A binder for this site on a FeoA-like domain from Planctomycetota has to satisfy several kinds of chemistry at once. Nonpolar side chains (isoleucine, valine, proline and leucine) lie among acidic ones and stretches of exposed backbone. Covering the former is useful only if the polar groups buried alongside them find partners to replace water.

The target sequence is: MENIVPMELMAAGEVGHVVQVDGSPEVVHRLAEMGLREQVRVMMVQPGRPCIVAVGDHRLSLRMDDEAEILVALTVIP

The starting binder is a nanobody: EVQLVESGGGLVQAGGSLRLSCAASGFTLNIQLTTWYRQAPGKEREWVAAITSRGRIFYADSVKGRFTISRDNSKNTVYLQMNSLKPEDTAVYYCNVVKKLRGGTLRQYWGQGTQVTVSS

The two are predicted to dock like this:
Amino acid sequence: MENIVPMELMAAGEVGHVVQVDGSPEVVHRLAEMGLREQVRVMMVQPGRPCIVAVGDHRLSLRMDDEAEILVALTVIP
Amino acid sequence: EVQLVESGGGLVQAGGSLRLSCAASGFTLNIQLTTWYRQAPGKEREWVAAITSRGRIFYADSVKGRFTISRDNSKNTVYLQMNSLKPEDTAVYYCNVVKKLRGGTLRQYWGQGTQVTVSS
């Protein structure tokens, strides 16, 4: 387990995996349907608001705000 | 620079409680995340509980329902209330802060750790 950070604070190119998703049940469900669920590998493509993240072969445009927060464990490059 | 000092560790019997404190001093503006980690002998360090600048709170499954993280901004202090302690909770507990610098760069700061020992 490496350092955790909120997803929106990842730098471009950083890779990690989802630790927890916080939000209303509806928001959490929607994010999970898009592939953002615990233990899923993610890469930050473009930081910002919205940010663009890569999950598997797909890219997602996400706006992290008062509705949801995603914690990521960064893959520490030894 | 931010300095972090953990306190509140000690020896306690299983089922008991401890309250850890993480006091931050120095240049504490723009703290984005404060996280408690722990490391038991021979194991990897693991996160335990976290609180974001917006007040969102996260717990590892192993402590959910037993531990409570909280923050007192007037004292620049984050607390970890640990109830129903088990021998498996024995570890050095570390406070970590992620801070955003000018230009958007992140920096992390670590405390020295405080030992928690839970006897059966």
């Amino acid at each position: 387990m490496e350092n955790i950070v909120p997803m929106e604070l990842m730098a471009a190119g950083e890779v990690g995996h989802v630790v927890q998703v916080d939000g209303s049940p509806e928001v959490v469900h929607r994010l999970a349907e898009m592939g953002l669920r615990e233990q899923v590998r993610v890469m930050m493509v473009q930081p910002g608001r919205p940010c663009i993240v890569a999950v598997g072969d797909h890219r997602l445009s996400l706006r992290m705000d008062d509705e949801a927060e995603i914690l990521v464990a960064l893959t520490v490059i030894p | 620079e931010v300095q972090l000092v953990e306190s509140g560790g000690g020896l306690v019997q299983a089922g008991g409680s401890l309250r850890l404190s993480c006091a931050a001093s120095g240049f504490t503006l723009n703290i984005q995340l404060t996280t408690w980690y722990r490391q038991a002998p021979g194991k990897e360090r693991e996160w335990v509980a976290a609180i974001t600048s917006r007040g969102r709170i996260f717990y590892a499954d192993s402590v959910k329902g037993r531990f409570t993280i909280s923050r007192d901004n007037s004292k620049n202090t984050v607390y970890l209330q640990m109830n129903s302690l088990k021998p498996e909770d024995t570890a050095v507990y570390y406070c970590n802060v992620v801070k955003k610098l000018r230009g958007g760069t992140l920096r992390q700061y670590w405390g020295q750790g405080t030992q928690v020992t839970v006897s059966s």

Residues are numbered sequentially along each chain, without an antibody scheme. All structures and changes in binding here are computed, not measured in the lab. Each trial makes one swap in the reference, the best binder so far.

The first trial changes Val98 to Ala in CDR3, and the variant is predicted to bind more favorably than the starting design. Val98 packs against the target's Val5. Alanine makes no steady contact, but the binder's Leu106 now reaches Val5, so the smaller side chain may let the loop settle better. This variant becomes the reference.

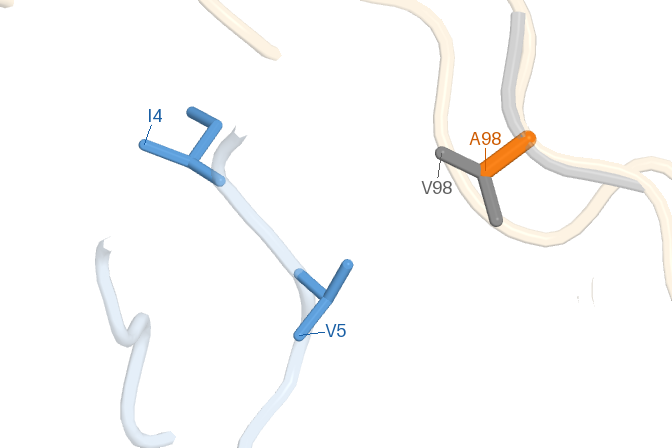
Val98 to Ala near target Ile4 and Val5, with the old side chain gray, the new one orange and target residues blue. Only one of the repeated predictions is pictured each time, with dashes for its possible hydrogen bonds; some don't hold up in repeat predictions, and the text doesn't count them.

Swapping Leu33 to Gln in CDR1 hinders predicted binding. Leucine rests on the target's Ile4 and Pro6, whereas glutamine keeps Pro6 and hydrogen-bonds to the Ile4 backbone. The binder's Arg54 gains salt bridges, but its Gln108 loses a hydrogen bond to target Asn3. The polar gains apparently fail to cover the losses here, and leucine stays.

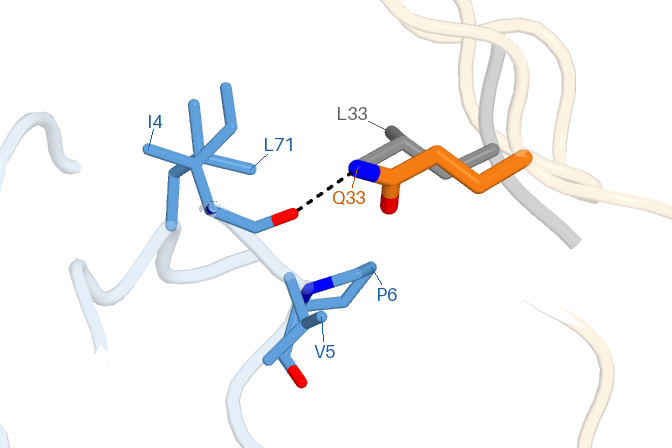
Leu33 to Gln, with target Ile4, Val5, Pro6 and Leu71.

Should Phe58 in CDR2 change to Tyr, recognition of the target is expected to deteriorate sharply. The phenyl ring lies across the target's Gln20, Asp22, Glu69 and Leu71. The tyrosine variant yields no reliable binding arrangement, so it is only a guess that the added hydroxyl lacks room.

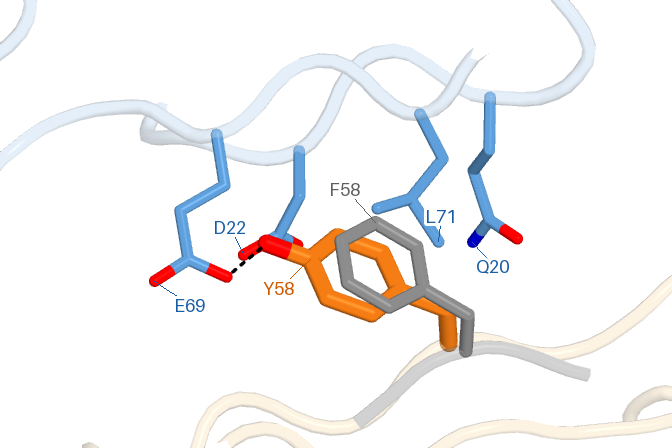
Phe58 to Tyr, with target Gln20, Asp22, Glu69 and Leu71.

With Gln108 to Leu in CDR3, predicted binding stays about level. Glutamine both packs against and hydrogen-bonds to the target's Asn3, while leucine only packs. Elsewhere, the binder's Glu44 gains a hydrogen bond to the target's Met1 backbone and its Thr35 leaves Ile4. The changes seem to cancel, and glutamine is kept.

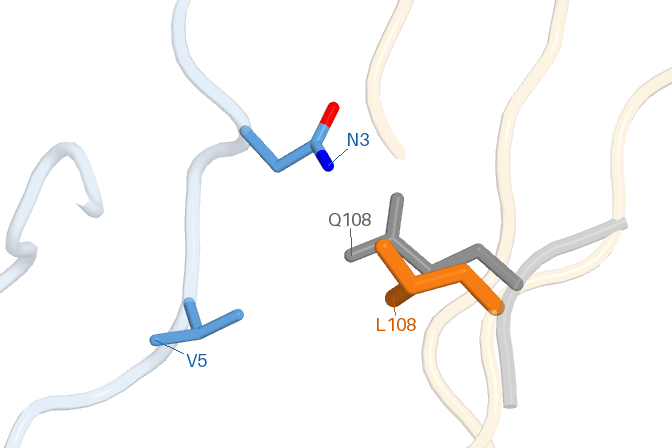
Gln108 to Leu, with target Asn3 and Val5.

Against the reference, Asn96 to Arg in CDR3 ranks higher for predicted binding. Asparagine has no steady partner, but the longer arginine hydrogen-bonds to the target's Asn3 and Ile4 backbone. The binder's Tyr37 and Glu44 also gain bonds to the backbone of target Glu2 and Met1, and its Thr52 gains one to Glu69. Arginine plausibly helps pin down the target's N-terminal segment, and it joins Ala98 in the reference.

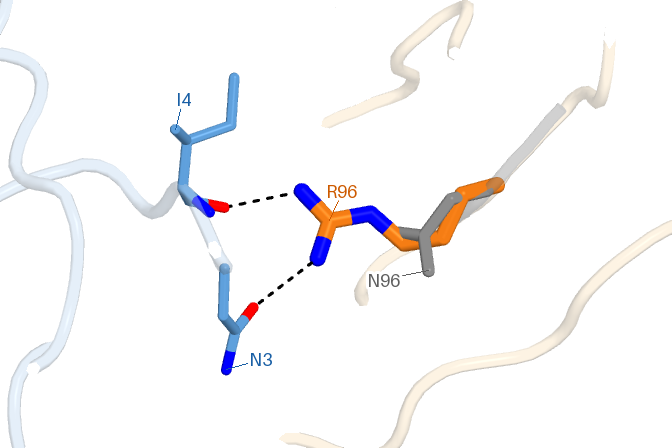
Asn96 to Arg, with target Asn3 and Ile4.

In the modelled complex, the Phe58 to Trp variant binds far less favorably than the reference. Of phenylalanine's partners on the target, tryptophan retains only Leu71, and the binder's Thr52 loses Glu69 as well. The double ring is probably too bulky to lie in the same place.

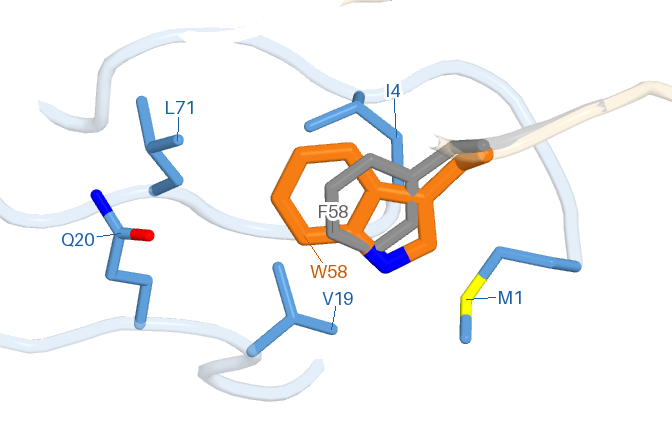
Phe58 to Trp, with the old binder laid onto the new pose, near target Met1, Ile4, Val19, Gln20 and Leu71.

For this binder, Phe58 to Leu greatly hinders predicted binding. No dependable pose emerges, so there are no new contacts to compare. Leucine is nonpolar too, but may lack the flat face needed to span the target's Gln20, Asp22, Glu69 and Leu71.

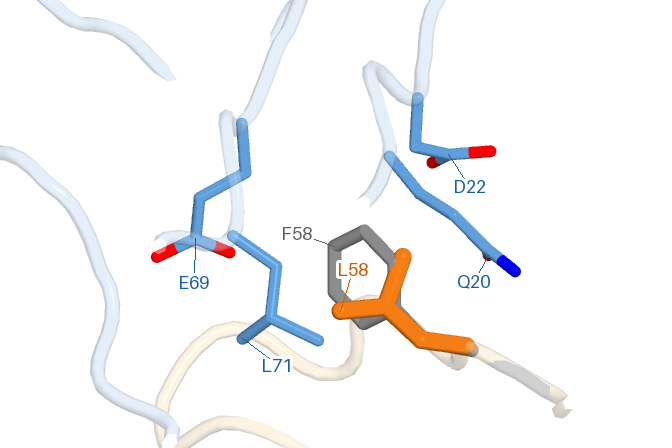
Phe58 to Leu, with the variant laid onto the earlier design's pose, near target Gln20, Asp22, Glu69 and Leu71.

Should Gln108 change to Tyr, recognition is predicted to improve. Glutamine by now offers only a hydrogen bond to the target's Asn3. Tyrosine keeps that bond and adds packing on Val5, so one side chain seems to serve both a polar and a nonpolar neighbor. The binder's Arg54 also gains a bond to the target's Met64 backbone. Tyr108 is carried into the reference.

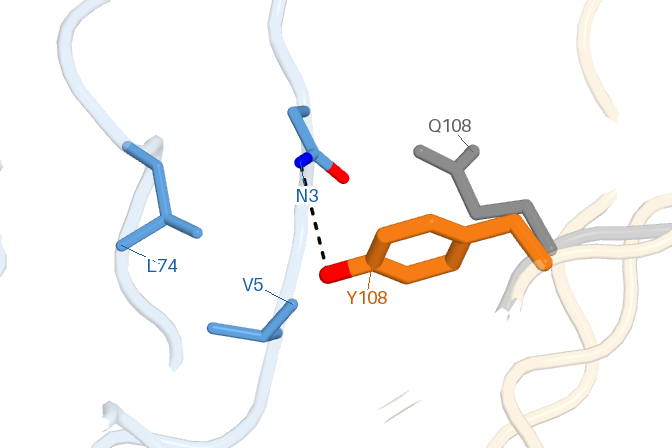
Gln108 to Tyr, with target Asn3, Val5 and Leu74.

Given Lys100 to Arg in CDR3, computed binding drops. Both side chains merely graze the target's Leu9. Farther away, the binder's Trp47 loses its hydrogen bond to target Glu2, and its Thr52 loses Glu69. The local contacts do not explain this, and lysine stays.

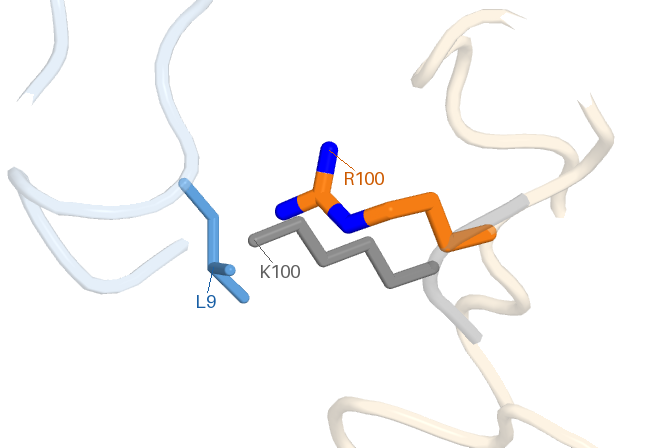
Lys100 to Arg, with target Leu9.

Changing Arg96 to Asn, the original residue, ranks far below the reference for predicted binding. Asparagine only brushes the target's Asn3, and both of arginine's hydrogen bonds vanish. So do those from the binder's Tyr37, Glu44 and Trp47 to target Met1 and Glu2, suggesting that Arg96 supports a wider network.

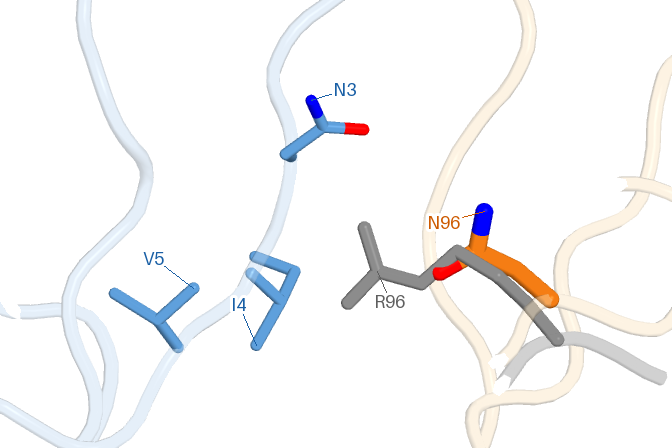
Arg96 to Asn, with target Asn3, Ile4 and Val5.

The Arg96 to Met variant is also modelled to bind far less favorably than the reference. Methionine is long but cannot donate arginine's hydrogen bonds, and it finds no steady contact. The same framework bonds disappear, despite some new contacts elsewhere. Reach alone seems insufficient without a polar tip, so arginine remains.

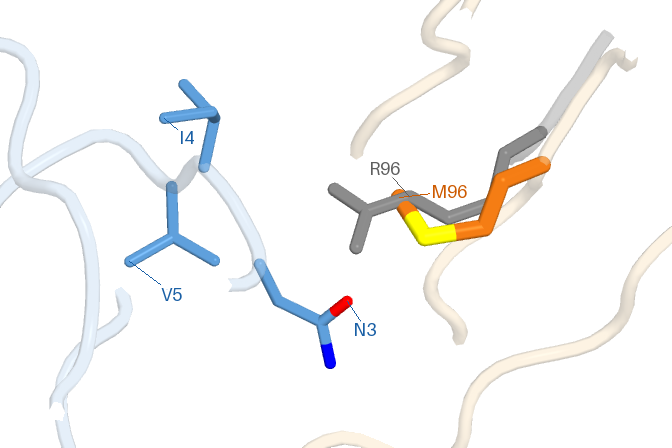
Arg96 to Met, with target Asn3, Ile4 and Val5.

Swapping Arg56 to Met in CDR2 severely hinders predicted binding. Arginine forms a salt bridge with the target's Asp22, hydrogen-bonds to the backbone of Asp66 and Glu67, and packs along these acidic surroundings. Methionine keeps only the packing on Ala68 and Glu69. This patch appears to need the charged, hydrogen-bonding end of the side chain.

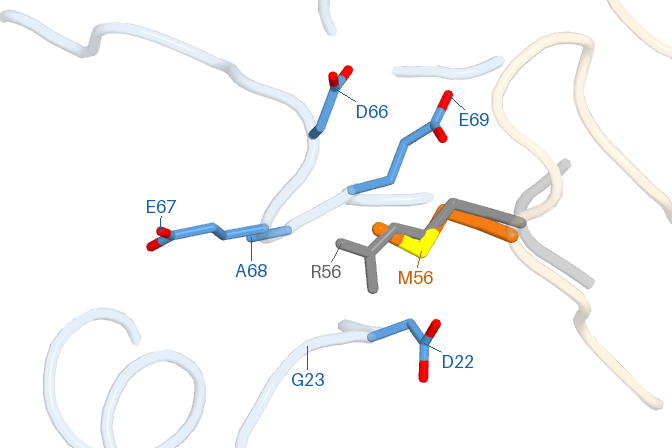
Arg56 to Met, with target Asp22, Asp66, Glu67, Ala68 and Glu69.

If Phe58 to Leu is made in the current reference, recognition is again expected to deteriorate sharply. This time a pose emerges, in which leucine touches the target's Gln20 and Leu71 but misses Asp22 and Glu69. The binder's Trp47 also loses its packing on Val19, Gln20 and Leu71, so the phenyl ring may help seat that residue too.

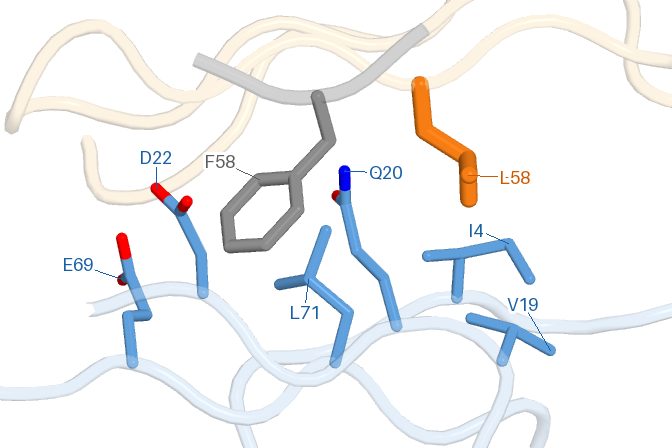
Phe58 to Leu, with target Val19, Gln20, Asp22, Glu69 and Leu71.

With Arg54 to Lys in CDR2, predicted binding stays roughly level. Arginine forms a salt bridge with the target's Glu8 and bonds to the Met64 and Asp65 backbone, but sits near the like-charged Arg49. Lysine trades all of this for a salt bridge with Asp66. With several acids nearby, either cation can apparently find a partner. The reference keeps arginine.

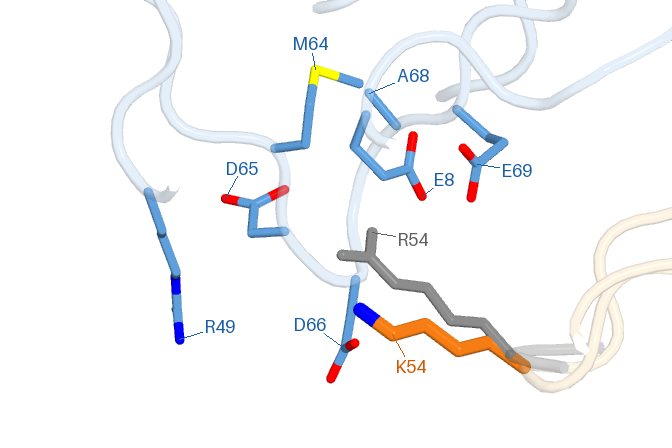
Arg54 to Lys, with target Glu8, Arg49, Met64, Asp65 and Asp66.

Tested against the current reference, Leu33 to Gln ranks about equally for predicted binding. Glutamine again keeps the target's Pro6 and gives up packing on Ile4, now with no other contacts changing. The earlier penalty therefore seems to depend on the rest of the binder. Leucine stays.

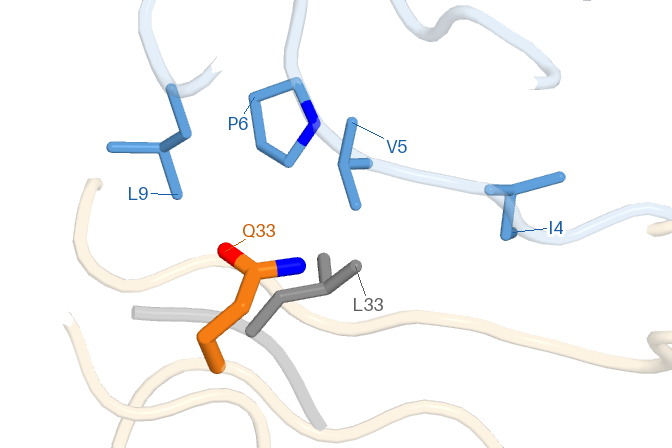
Leu33 to Gln, with target Ile4, Val5, Pro6 and Leu9.

In the computed complex, the Thr52 to Ile variant in CDR2 binds less favorably than the reference. Threonine packs against and hydrogen-bonds to the target's Glu69, while isoleucine packs on Pro6 instead. The binder's Arg54 and Arg56 each lose a bond to the target backbone. Since Arg54 to Lys also loses the Glu69 contact at little cost, the wider disturbance of the loop may matter more.

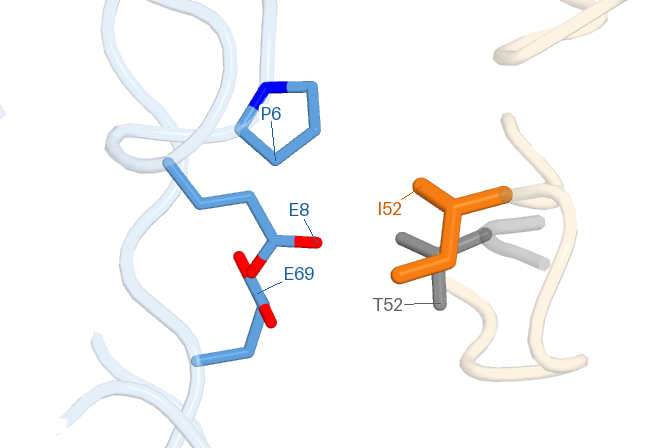
Thr52 to Ile, with target Pro6, Glu8 and Glu69.

For this binder, Tyr108 to Met strongly hinders predicted binding. Tyrosine's hydrogen bond to the target's Asn3 and its packing on Val5 both fade to glancing contact. A flexible chain presumably cannot replace a rigid ring that holds a hydroxyl in position.

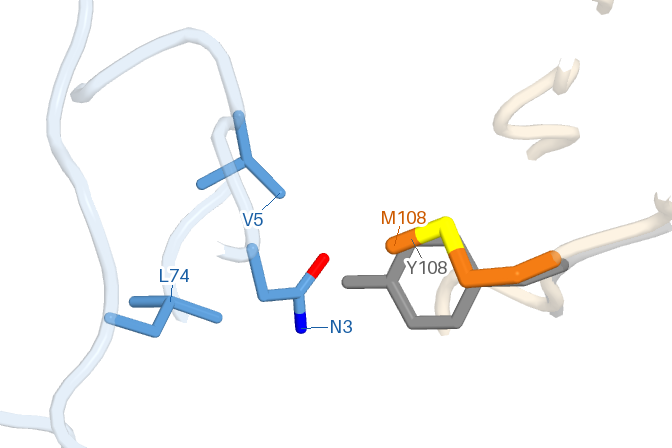
Tyr108 to Met, with target Asn3, Val5 and Leu74.

Should Lys100 change to Met, recognition is predicted to continue essentially unaltered. Methionine packs on the target's Leu9, which lysine hardly reaches, while the binder's Arg56 loses its packing on Asp22. The added nonpolar contact brings no evident net gain, and lysine is retained.

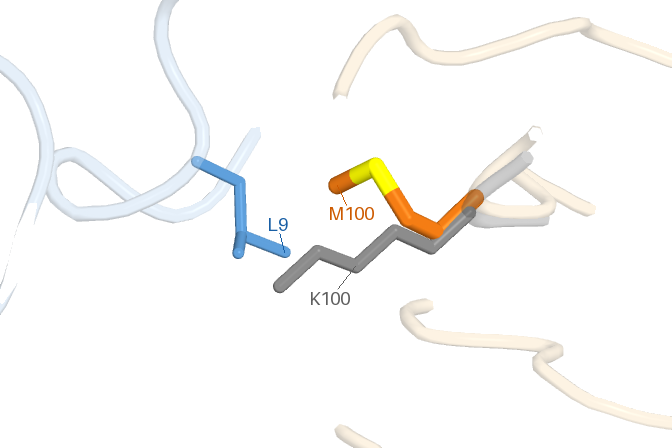
Lys100 to Met, with target Leu9.

The best design overall carries Val98 to Ala, Asn96 to Arg and Gln108 to Tyr. It is predicted to bind far better than the starting nanobody, with a confidently modelled interface.

Its sequence is: EVQLVESGGGLVQAGGSLRLSCAASGFTLNIQLTTWYRQAPGKEREWVAAITSRGRIFYADSVKGRFTISRDNSKNTVYLQMNSLKPEDTAVYYCRVAKKLRGGTLRYYWGQGTQVTVSS

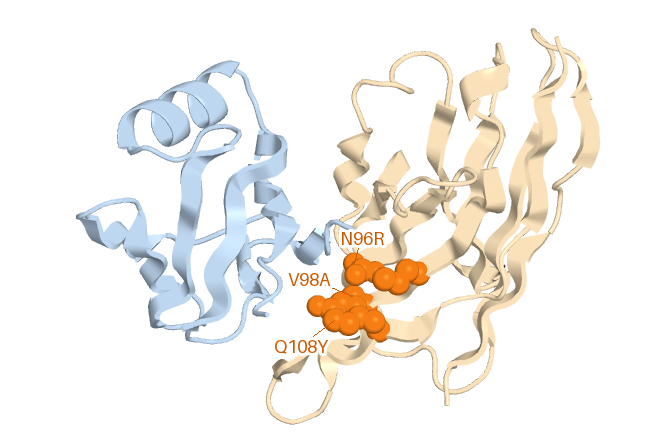
The final complex, with the target pale blue, the binder pale orange and the side chains that differ from the start as orange spheres.

The predictions favor a binder that holds two parts of this target. Along the target's N-terminal segment, they favor a long hydrogen-bond donor, arginine, at binder position 96, supported by framework Tyr37, Glu44 and Trp47. Tyrosine at 108 serves both target Asn3 and Val5, and a small residue at 98 appears to leave useful room. On the acidic side, they favor phenylalanine at 58 across target Gln20, Asp22, Glu69 and Leu71, arginine at 56 for Asp22 and the nearby backbone, and small, polar threonine at 52.

There is some latitude elsewhere in the binder: 54 takes either arginine or lysine, 100 takes lysine or methionine, and leucine is the safer choice at 33. The predictions argue against tyrosine, tryptophan or leucine at 58, methionine at 56, 96 or 108, asparagine at 96, isoleucine at 52 and arginine at 100.